# Antibody variants against a nucleotidyl transferase domain protein

The target was the polymerase nucleotidyl transferase domain-containing protein of Arsenicibacter rosenii.

Target sequence: MPYGAVVLPPETVSEVFVWNEQRQRLWDSYLCFKRKLRDLLLVDCRYWIDGSFSTKKDNPGDIDIVVLIPYEEFTKNIDQLKLLRRSVADVDCYFVETFPPEHPRYNIAKADELTWYYFFRTDRRKRLKGFIEINW

Starting antibody Fv, numbered sequentially along each chain: VH: EVQLQQSGVELVRAGSSVKMSCKASGYTLTDFAMNWVKQRPGQGLEWIGYNDPYYGLIAYNEKFKGKTTLTVDKSSSTAYMQLRSLTSEDSAVYFCARALGRISPGLLGYWGQGTTLTVSS VL: DIQMTQIPSSLSASLGDRVSISCRASQDISRYLNWYQQKPDGTIKLLIYFNRMLNSGVPSRFSGSGSGTDYSLTISNLEQEDIATYFCQQSFDDPYTFGGGTKLEIK

This is the structural model for those sequences.
Amino acid sequence: MPYGAVVLPPETVSEVFVWNEQRQRLWDSYLCFKRKLRDLLLVDCRYWIDGSFSTKKDNPGDIDIVVLIPYEEFTKNIDQLKLLRRSVADVDCYFVETFPPEHPRYNIAKADELTWYYFFRTDRRKRLKGFIEINW
Amino acid sequence: EVQLQQSGVELVRAGSSVKMSCKASGYTLTDFAMNWVKQRPGQGLEWIGYNDPYYGLIAYNEKFKGKTTLTVDKSSSTAYMQLRSLTSEDSAVYFCARALGRISPGLLGYWGQGTTLTVSS
Amino acid sequence: DIQMTQIPSSLSASLGDRVSISCRASQDISRYLNWYQQKPDGTIKLLIYFNRMLNSGVPSRFSGSGSGTDYSLTISNLEQEDIATYFCQQSFDDPYTFGGGTKLEIK
């Protein structure tokens, strides 16, 4: 897998990373989460997928995601996003608020985004690795 | 550099109120949640609440909801916590703590030095 | 409220040792688990957040592990400056609760 974010359509992710029953269960949990989030926000978001799901491990225990949410949708839905985060088993979810480049808070939010990018780009031994980005 | 400078030692009478300050520098006060934490002598840490001026949200631990008021003054870059109807149980060190980032208001990235409150009868 | 149970309450070890502190949440907190260090002078700083992310300026001999409800802080190669009380905290849901603390002493 290439280093850094690999942008894939959802069908390619399922074809490449879902090769057994446990991985199918995690993928279904992610799709359940994505559906709930889409119903809440009425827009699609960028998703980063990391952890053992994005590796060759046969039986990962959970699926780690970062959801990059435009600041308008985050502000409108902050309480419901907290509830959603708790609503799907086996999905460990973290939110990142995003701003357009011209917004006064762009740099502060970008610093948060880069922190998660770096965290997902490295393993437990701080070596570089890839992770999956899904743009729905 | 982010710095949080708290007011010093407070000695107050039971039944009165106190308002503690937390002056922020090195960042814009309204961009991050400011939390408050209580530590009684020899005891652990207890989250009181936060004020997030950007979202206009204030959250309290239910134990403190009738006891405390959290405010900010944008012009002086200062957050405040008022405690009322003081008793000896309120004698503690109180910390202000700024959220590390914008998304997790309870993730306490930067801490003040603490204000020691002693309530006398 | 999410209860955080921290074990042990105190710990004595030698310089250069490796120690671990356990933290258990009463429900799944999805790695929203943070570790703080309180020095003897009372000052507090964030060590590790989201279970595994090392805060800026924190030595790499500090590490976090675990998931779900069971988490741990490991300090390798203990140094004199590590004399402190350590607290875990969940930031998953308010009220953002802390463990009871672990006082670390160097013998």

All structures and binding effects described here were predicted by computation, and none was measured.

## The VH loops and the edge of CDR-L3

We began with Y to H at VH position 55 and D to E at VL position 94, a pair predicted to improve binding. In CDR-H2, histidine preserved tyrosine's packing against target F74, T75 and I78 and its hydrogen bond to E97. In CDR-L3, the longer glutamate formed a salt bridge with target K82, which aspartate had only grazed, and VH Y50 also hydrogen-bonded to that lysine. The bridge was a plausible cause, though neither change was tested alone. This variant became the parent sequence.

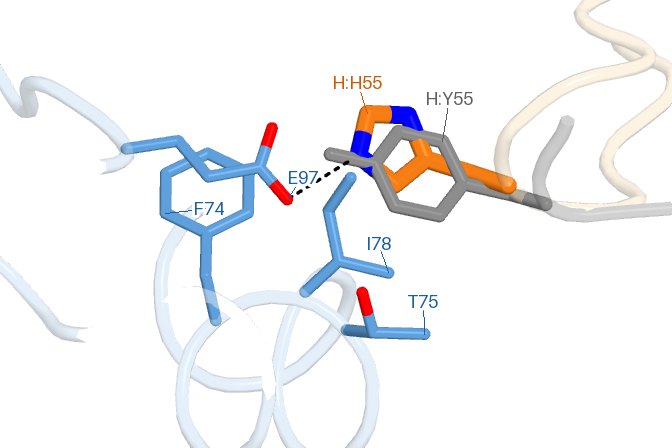
Y to H at VH 55 beside target F74, T75, I78 and E97, with the old side chain gray, the new one orange and target residues blue. These views use one predicted model apiece and draw its polar contacts as dashes; only those that persist from model to model count as bonds in the text.

Next came I to V at VH position 103, in CDR-H3, which outperformed the parent in silico. Isoleucine had rested against target F95, V96 and W116, whereas valine lay against F74 and E97. VL F50 gained packing on target Y94, while VH Y50 and VL S30 lost hydrogen bonds. The smaller side chain may have let the loop settle more comfortably. Valine was carried forward.

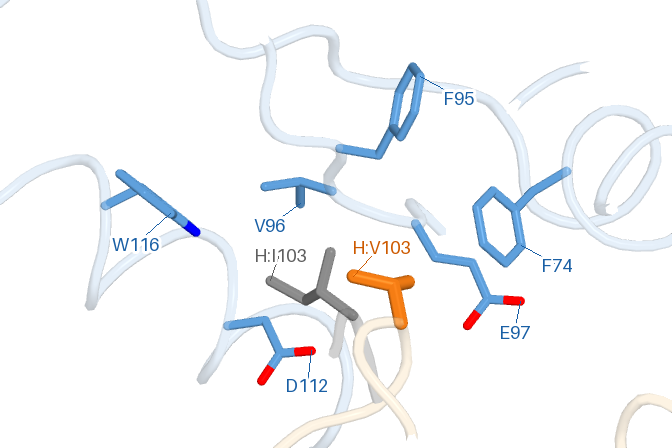
I to V at VH 103, with target F74, F95, V96, E97, D112 and W116.

Combining Y to H at VH position 50, M to F at VL position 53 and E to S at VL position 94 had a negative predicted effect. VH 50 had scarcely touched the target, and phenylalanine covered target W116 and F119 as methionine had. Serine, short and uncharged, gave up the salt bridge to target K82. That was one likely cost, but VH packing on target I78, F99 and I108 also disappeared. The parent stayed.

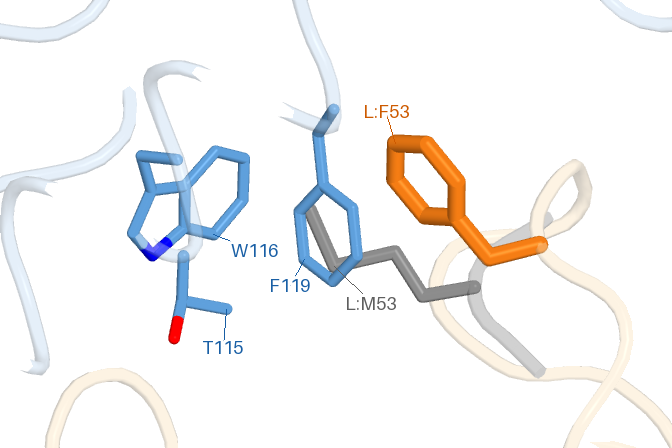
M to F at VL 53, with target T115, W116 and F119.

## CDR-L1 and the VH loops

The variant with H to Y at VH position 55 and Y to A at VL position 32 came out far behind in the prediction. Tyrosine at VH 55 kept the hydrogen bond to target E97. In CDR-L1, however, VL Y32 had packed against target R85 and Y94 and hydrogen-bonded to R85 and the C93 backbone. Alanine barely reached Y94, and the antibody shifted on the target, suggesting that this ring had helped anchor it.

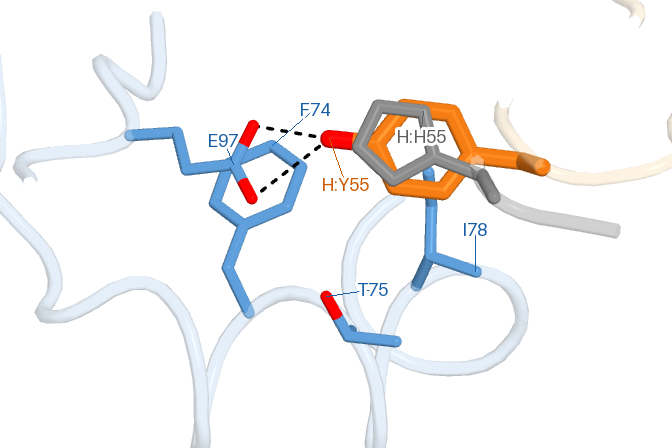
H to Y at VH 55, with target F74, T75, I78 and E97.

On its own, R to K at VL position 31 left predicted binding about the same. Both side chains formed salt bridges with target D62, D64 and D92, so this acidic cluster seemed to accept either form of positive charge. The parent kept arginine.

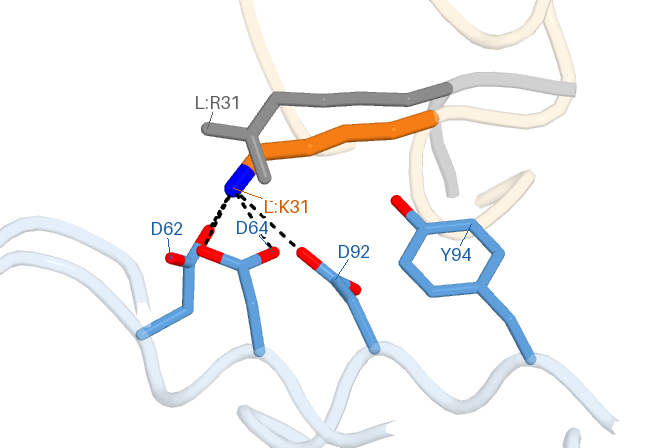
R to K at VL 31, with target D62, D64, D92 and Y94.

That same R to K change at VL position 31, joined by G to L at VH position 101 and R to S at VH position 102, was favored by the calculation. Leucine packed against target D112, which glycine had hardly touched. Arginine at VH 102 had bridged to target E97 but sat close to the like charge of R105. Serine gave up both, kept the backbone hydrogen bond to D112 and added another through its hydroxyl. Since lysine alone had been neutral, the gain probably came from the CDR-H3 pair, perhaps through closer packing and less repulsion. All three changes entered the parent sequence.

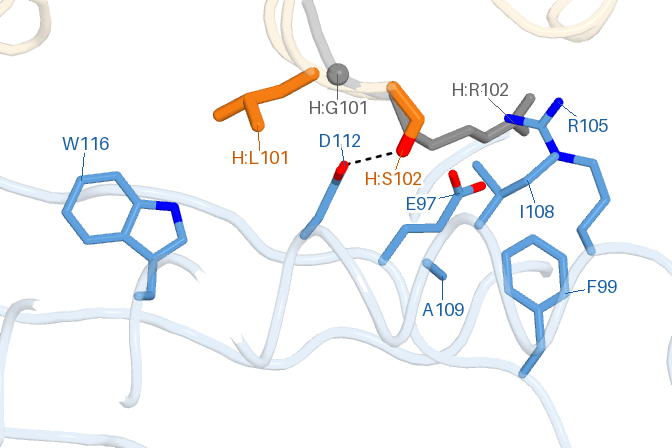
R to S at VH 102 and G to L at VH 101, with target E97, F99, R105, I108, A109, D112 and W116.

## The VL face and its VH neighbors

We then saw Y to Q at VH position 54, S to Y at VL position 30 and F to W at VL position 50, together predicted to impair binding severely. Glutamine stayed against target R105 but left F99. Tyrosine at VL 30 traded serine's hydrogen bond to target D92 for packing on D62. Tryptophan moved off target Y94 toward T115 and F119, and VL Y32 lost its hydrogen bond to target R85. The bulkier VL side chains may have disturbed a close fit.

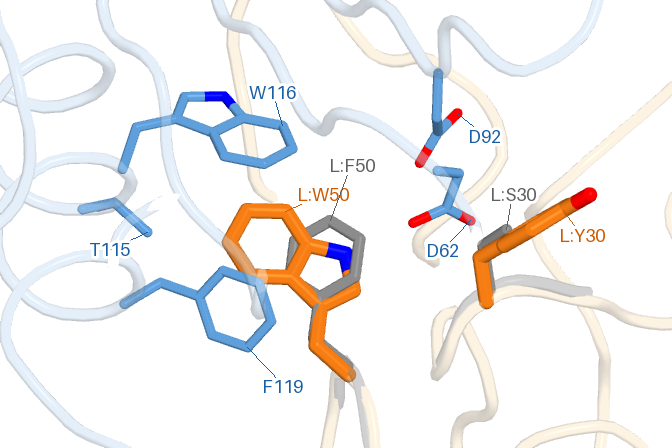
S to Y at VL 30 and F to W at VL 50, with the old binder laid onto the new pose beside target D62, D92, T115, W116 and F119.

With M to Y at VL position 53 and F to I at VL position 92, the design underperformed in silico. Tyrosine still covered target W116 and F119, and isoleucine retained the packing on target R85 and R86 and the backbone bond to R85. These local contacts explained little, although VL Y32 again lost its hydrogen bond to R85.

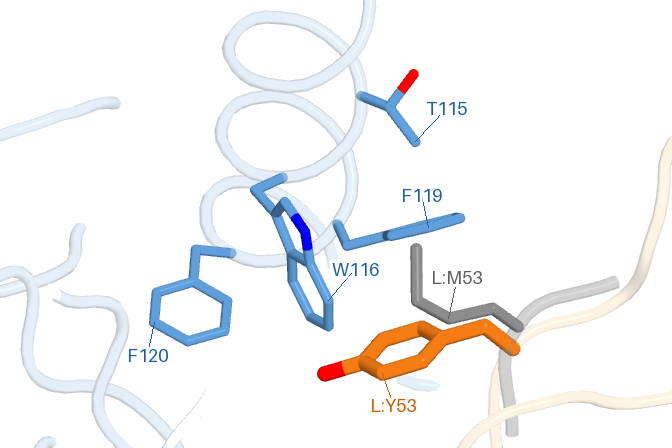
M to Y at VL 53, with target T115, W116, F119 and F120.

H to R at VH position 55, L to I at VH position 101 and D to S at VL position 93 made no clear difference to the prediction. Arginine gained a salt bridge to target E97, but left I78 and approached the positive R105. Isoleucine packed on target D112 as leucine had, though neighboring VH S102 lost its bonds there. Serine at VL 93 gave up the bridge to target R86. Gains and losses may have canceled, and the parent was retained.

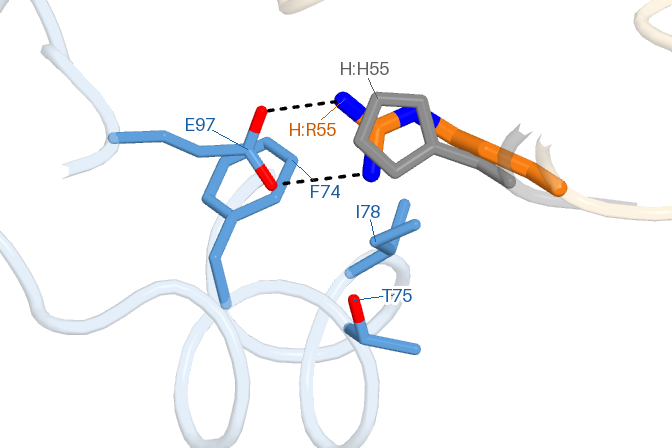
H to R at VH 55, with target F74, T75, I78 and E97.

A variant confined to VL, with K to R at position 31, Y to T at position 49 and E to W at position 94, was strongly disfavored by the calculation. Arginine maintained the bridges to the acidic cluster, and the framework tyrosine had only brushed target T115. Tryptophan lost the salt bridge to target K82, although VL D93 picked up that lysine. Replacing the acid with a bulky ring was a reasonable suspect, but the framework change could also have affected loop support.

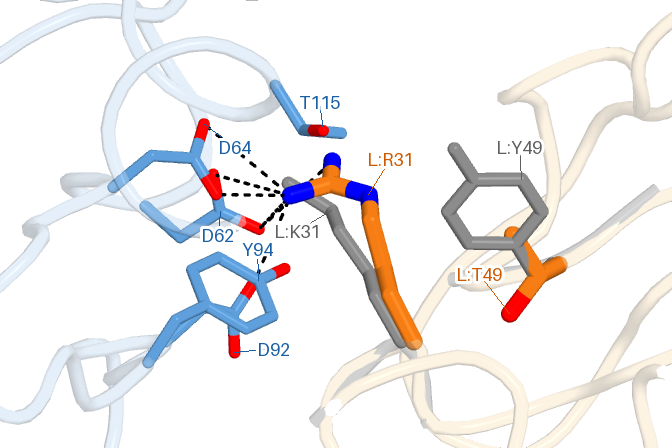
K to R at VL 31 and Y to T at VL 49, with target D62, D64, D92, Y94 and T115.

## CDR-L2 and the target helices

The VL changes R to E at position 52, M to V at position 53 and F to Q at position 92 had a large negative predicted effect. Glutamate turned a like-charge encounter with target R124 into a salt bridge. But valine no longer reached target W116, and glutamine exchanged packing on target R85 for a hydrogen bond. The new polar contacts apparently did not repay the lost packing.

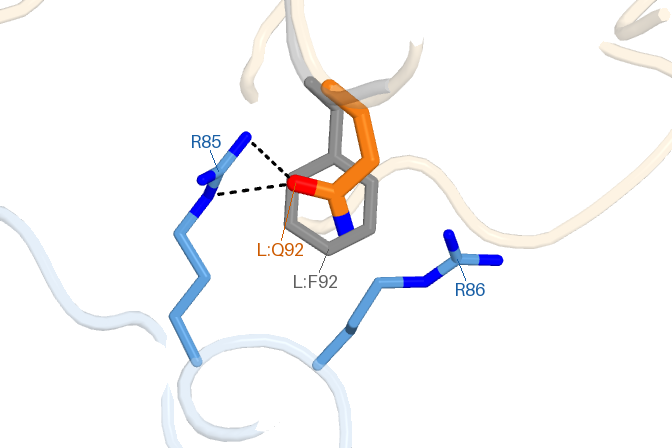
F to Q at VL 92, with target R85 and R86.

Another VL variant carried Y to I at position 32, Y to F at position 49 and R to N at position 52, and it fell far behind in the prediction. Isoleucine packed against target R85 and Y94 but, lacking a polar group, lost tyrosine's hydrogen bonds. Position 49 remained peripheral, while asparagine largely withdrew from target F119 and R124. Either the missing hydroxyl at 32 or the shorter reach at 52 could have mattered.

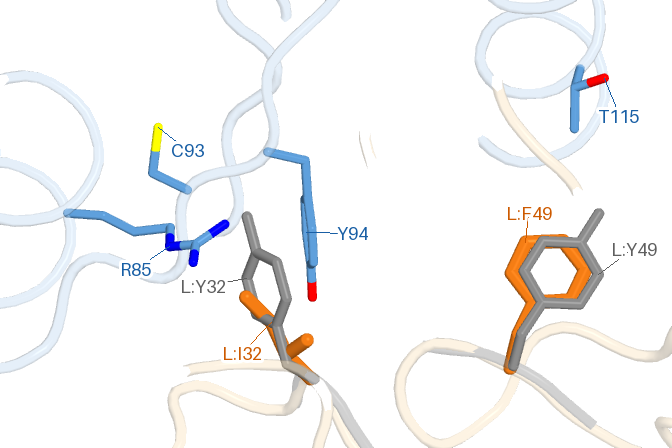
Y to I at VL 32 and Y to F at VL 49, with target R85, C93, Y94 and T115.

Shrinking two CDR-L2 residues, F to L at VL position 50 and M to A at VL position 53, was predicted to impair binding. Leucine still met target Y94 and W116, but alanine touched only F119. A new salt bridge from VL R52 to target D50 seemingly failed to offset thinner coverage of the aromatic patch.

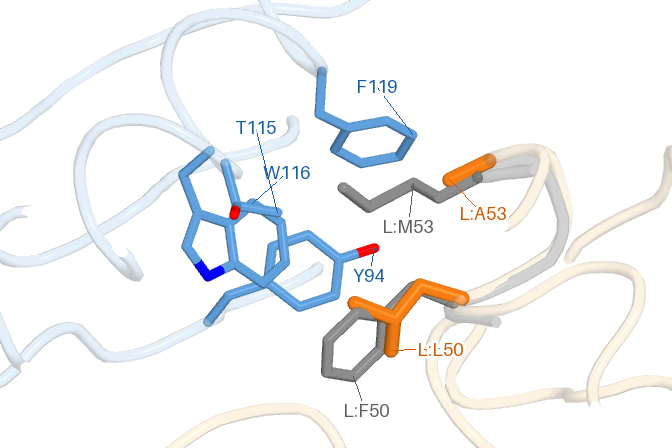
F to L at VL 50 and M to A at VL 53, with target Y94, T115, W116 and F119.

## CDR-H3, CDR-H2 and CDR-L1

S to K at VH position 102, paired with M to F at VL position 53, underperformed in silico. Lysine formed a salt bridge with target D112 and packed on I108, and phenylalanine extended the CDR-L2 contact to target F120. Meanwhile, VH D31 lost its hold on target R105, and VH F32 left I108. The long, positive side chain may have displaced these neighbors, though phenylalanine could have shared the blame.

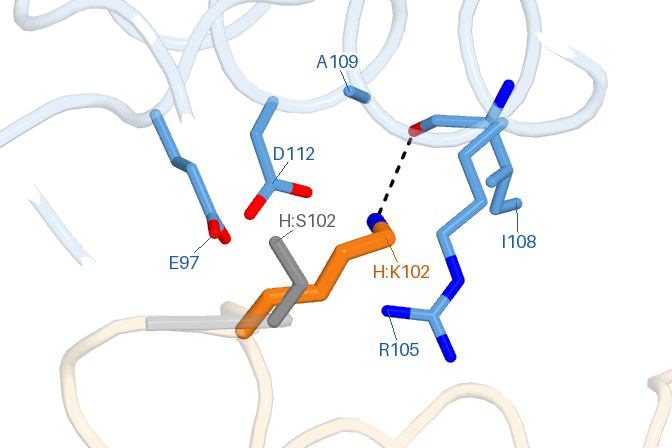
S to K at VH 102, with target E97, R105, I108, A109 and D112.

In CDR-H2, H to Y at VH position 55 with L to Y at VH position 57 was disfavored by the calculation. Tyrosine at 55 kept the hydrogen bond to target E97 but lost packing on F74. At 57, leucine had rested on target I78, whereas tyrosine found no lasting contact. The larger rings appeared to fit this helix less well.

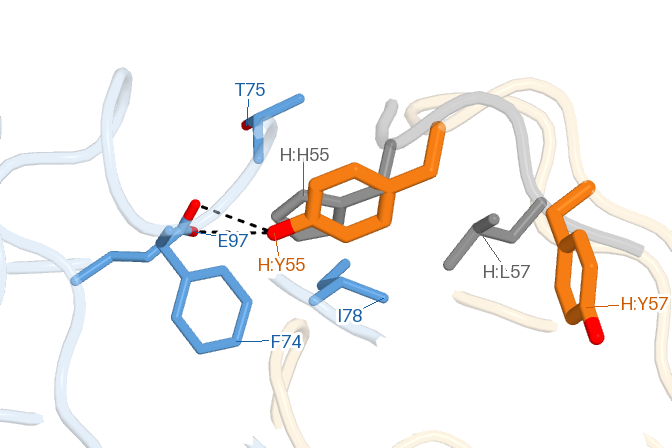
H to Y at VH 55 and L to Y at VH 57, with target F74, T75, I78 and E97.

Y to T at VH position 50 and Y to Q at VH position 54 came out level with the parent in the prediction. Position 50 had little contact to lose, and glutamine replaced packing on target F99 with a hydrogen bond to R105. This tolerance suggested that the VL changes at 30 and 50 had driven the earlier drop involving the same glutamine.

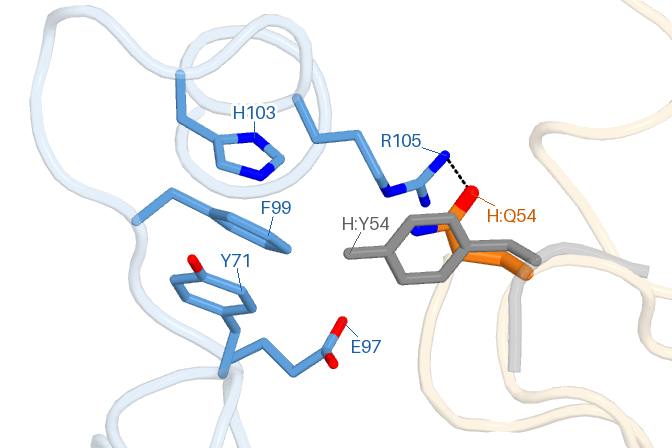
Y to Q at VH 54, with target Y71, E97, F99, H103 and R105.

The single change Y to Q at VL position 32 was predicted to impair binding. Glutamine touched target Y94 but reproduced neither the contacts with R85 nor the bond to the C93 backbone. VL K31 also lost target D62, and VL F50 lost target Y94. Together with the alanine and isoleucine variants, this suggested that the site needed both a ring and a well-placed hydroxyl.

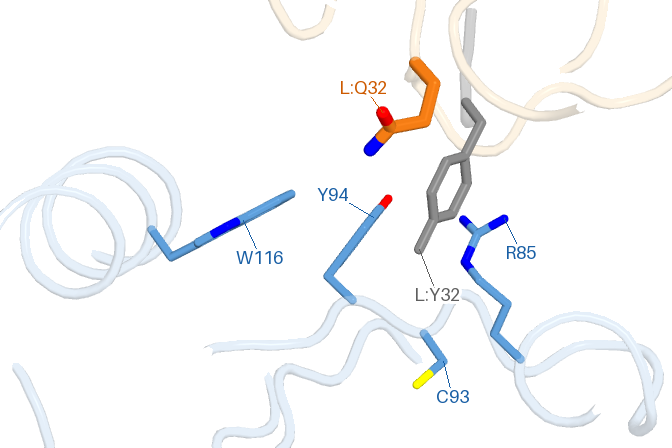
Y to Q at VL 32, with target R85, C93, Y94 and W116.

## The interface as a whole

The best design carried H55, L101, S102 and V103 in VH, and K31 and E94 in VL. It far outperformed the starting antibody in silico, with a confidently modelled interface.

Final sequence: VH: EVQLQQSGVELVRAGSSVKMSCKASGYTLTDFAMNWVKQRPGQGLEWIGYNDPYHGLIAYNEKFKGKTTLTVDKSSSTAYMQLRSLTSEDSAVYFCARALLSVSPGLLGYWGQGTTLTVSS VL: DIQMTQIPSSLSASLGDRVSISCRASQDISKYLNWYQQKPDGTIKLLIYFNRMLNSGVPSRFSGSGSGTDYSLTISNLEQEDIATYFCQQSFDEPYTFGGGTKLEIK

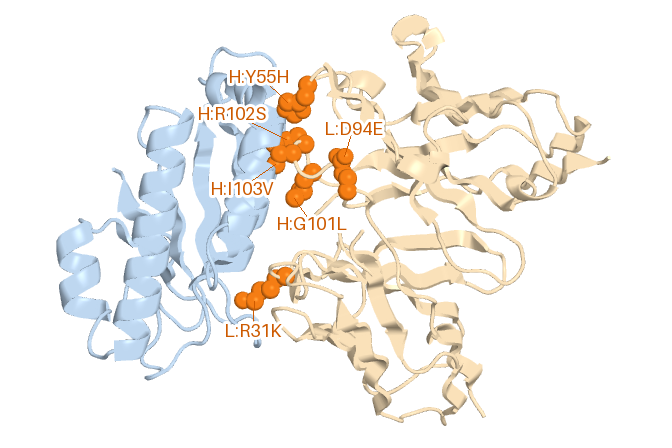
The final complex, with the target pale blue, the binder pale orange and side chains that differ from the start as orange spheres.

On the VL side, the predictions favored tyrosine at 32 against target R85, C93 and Y94, lysine or arginine at 31 facing target D62, D64 and D92, and glutamate at 94 reaching target K82. They also favored keeping F50 and M53 over the target's aromatic patch of Y94, W116 and F119, and F92 against target R85 and R86, although these were only changed in combinations.

On the VH side, they favored valine at 103 near target F74 and E97, leucine at 101 with serine at 102 beside target D112, histidine at 55 bonding to target E97, and leucine at 57 on target I78. VH 50 and 54 were more forgiving.

The predictions argued against replacing VL Y32, trimming CDR-L2, putting bulkier rings at VL 30, 50 and 94 or VH 57, and placing a long positive side chain at VH 102. Added salt bridges brought no predicted gain in the variants that sacrificed the surrounding packing, with the exception of none tested in isolation, so the calculations chiefly favored charge pairing that left the existing fit intact.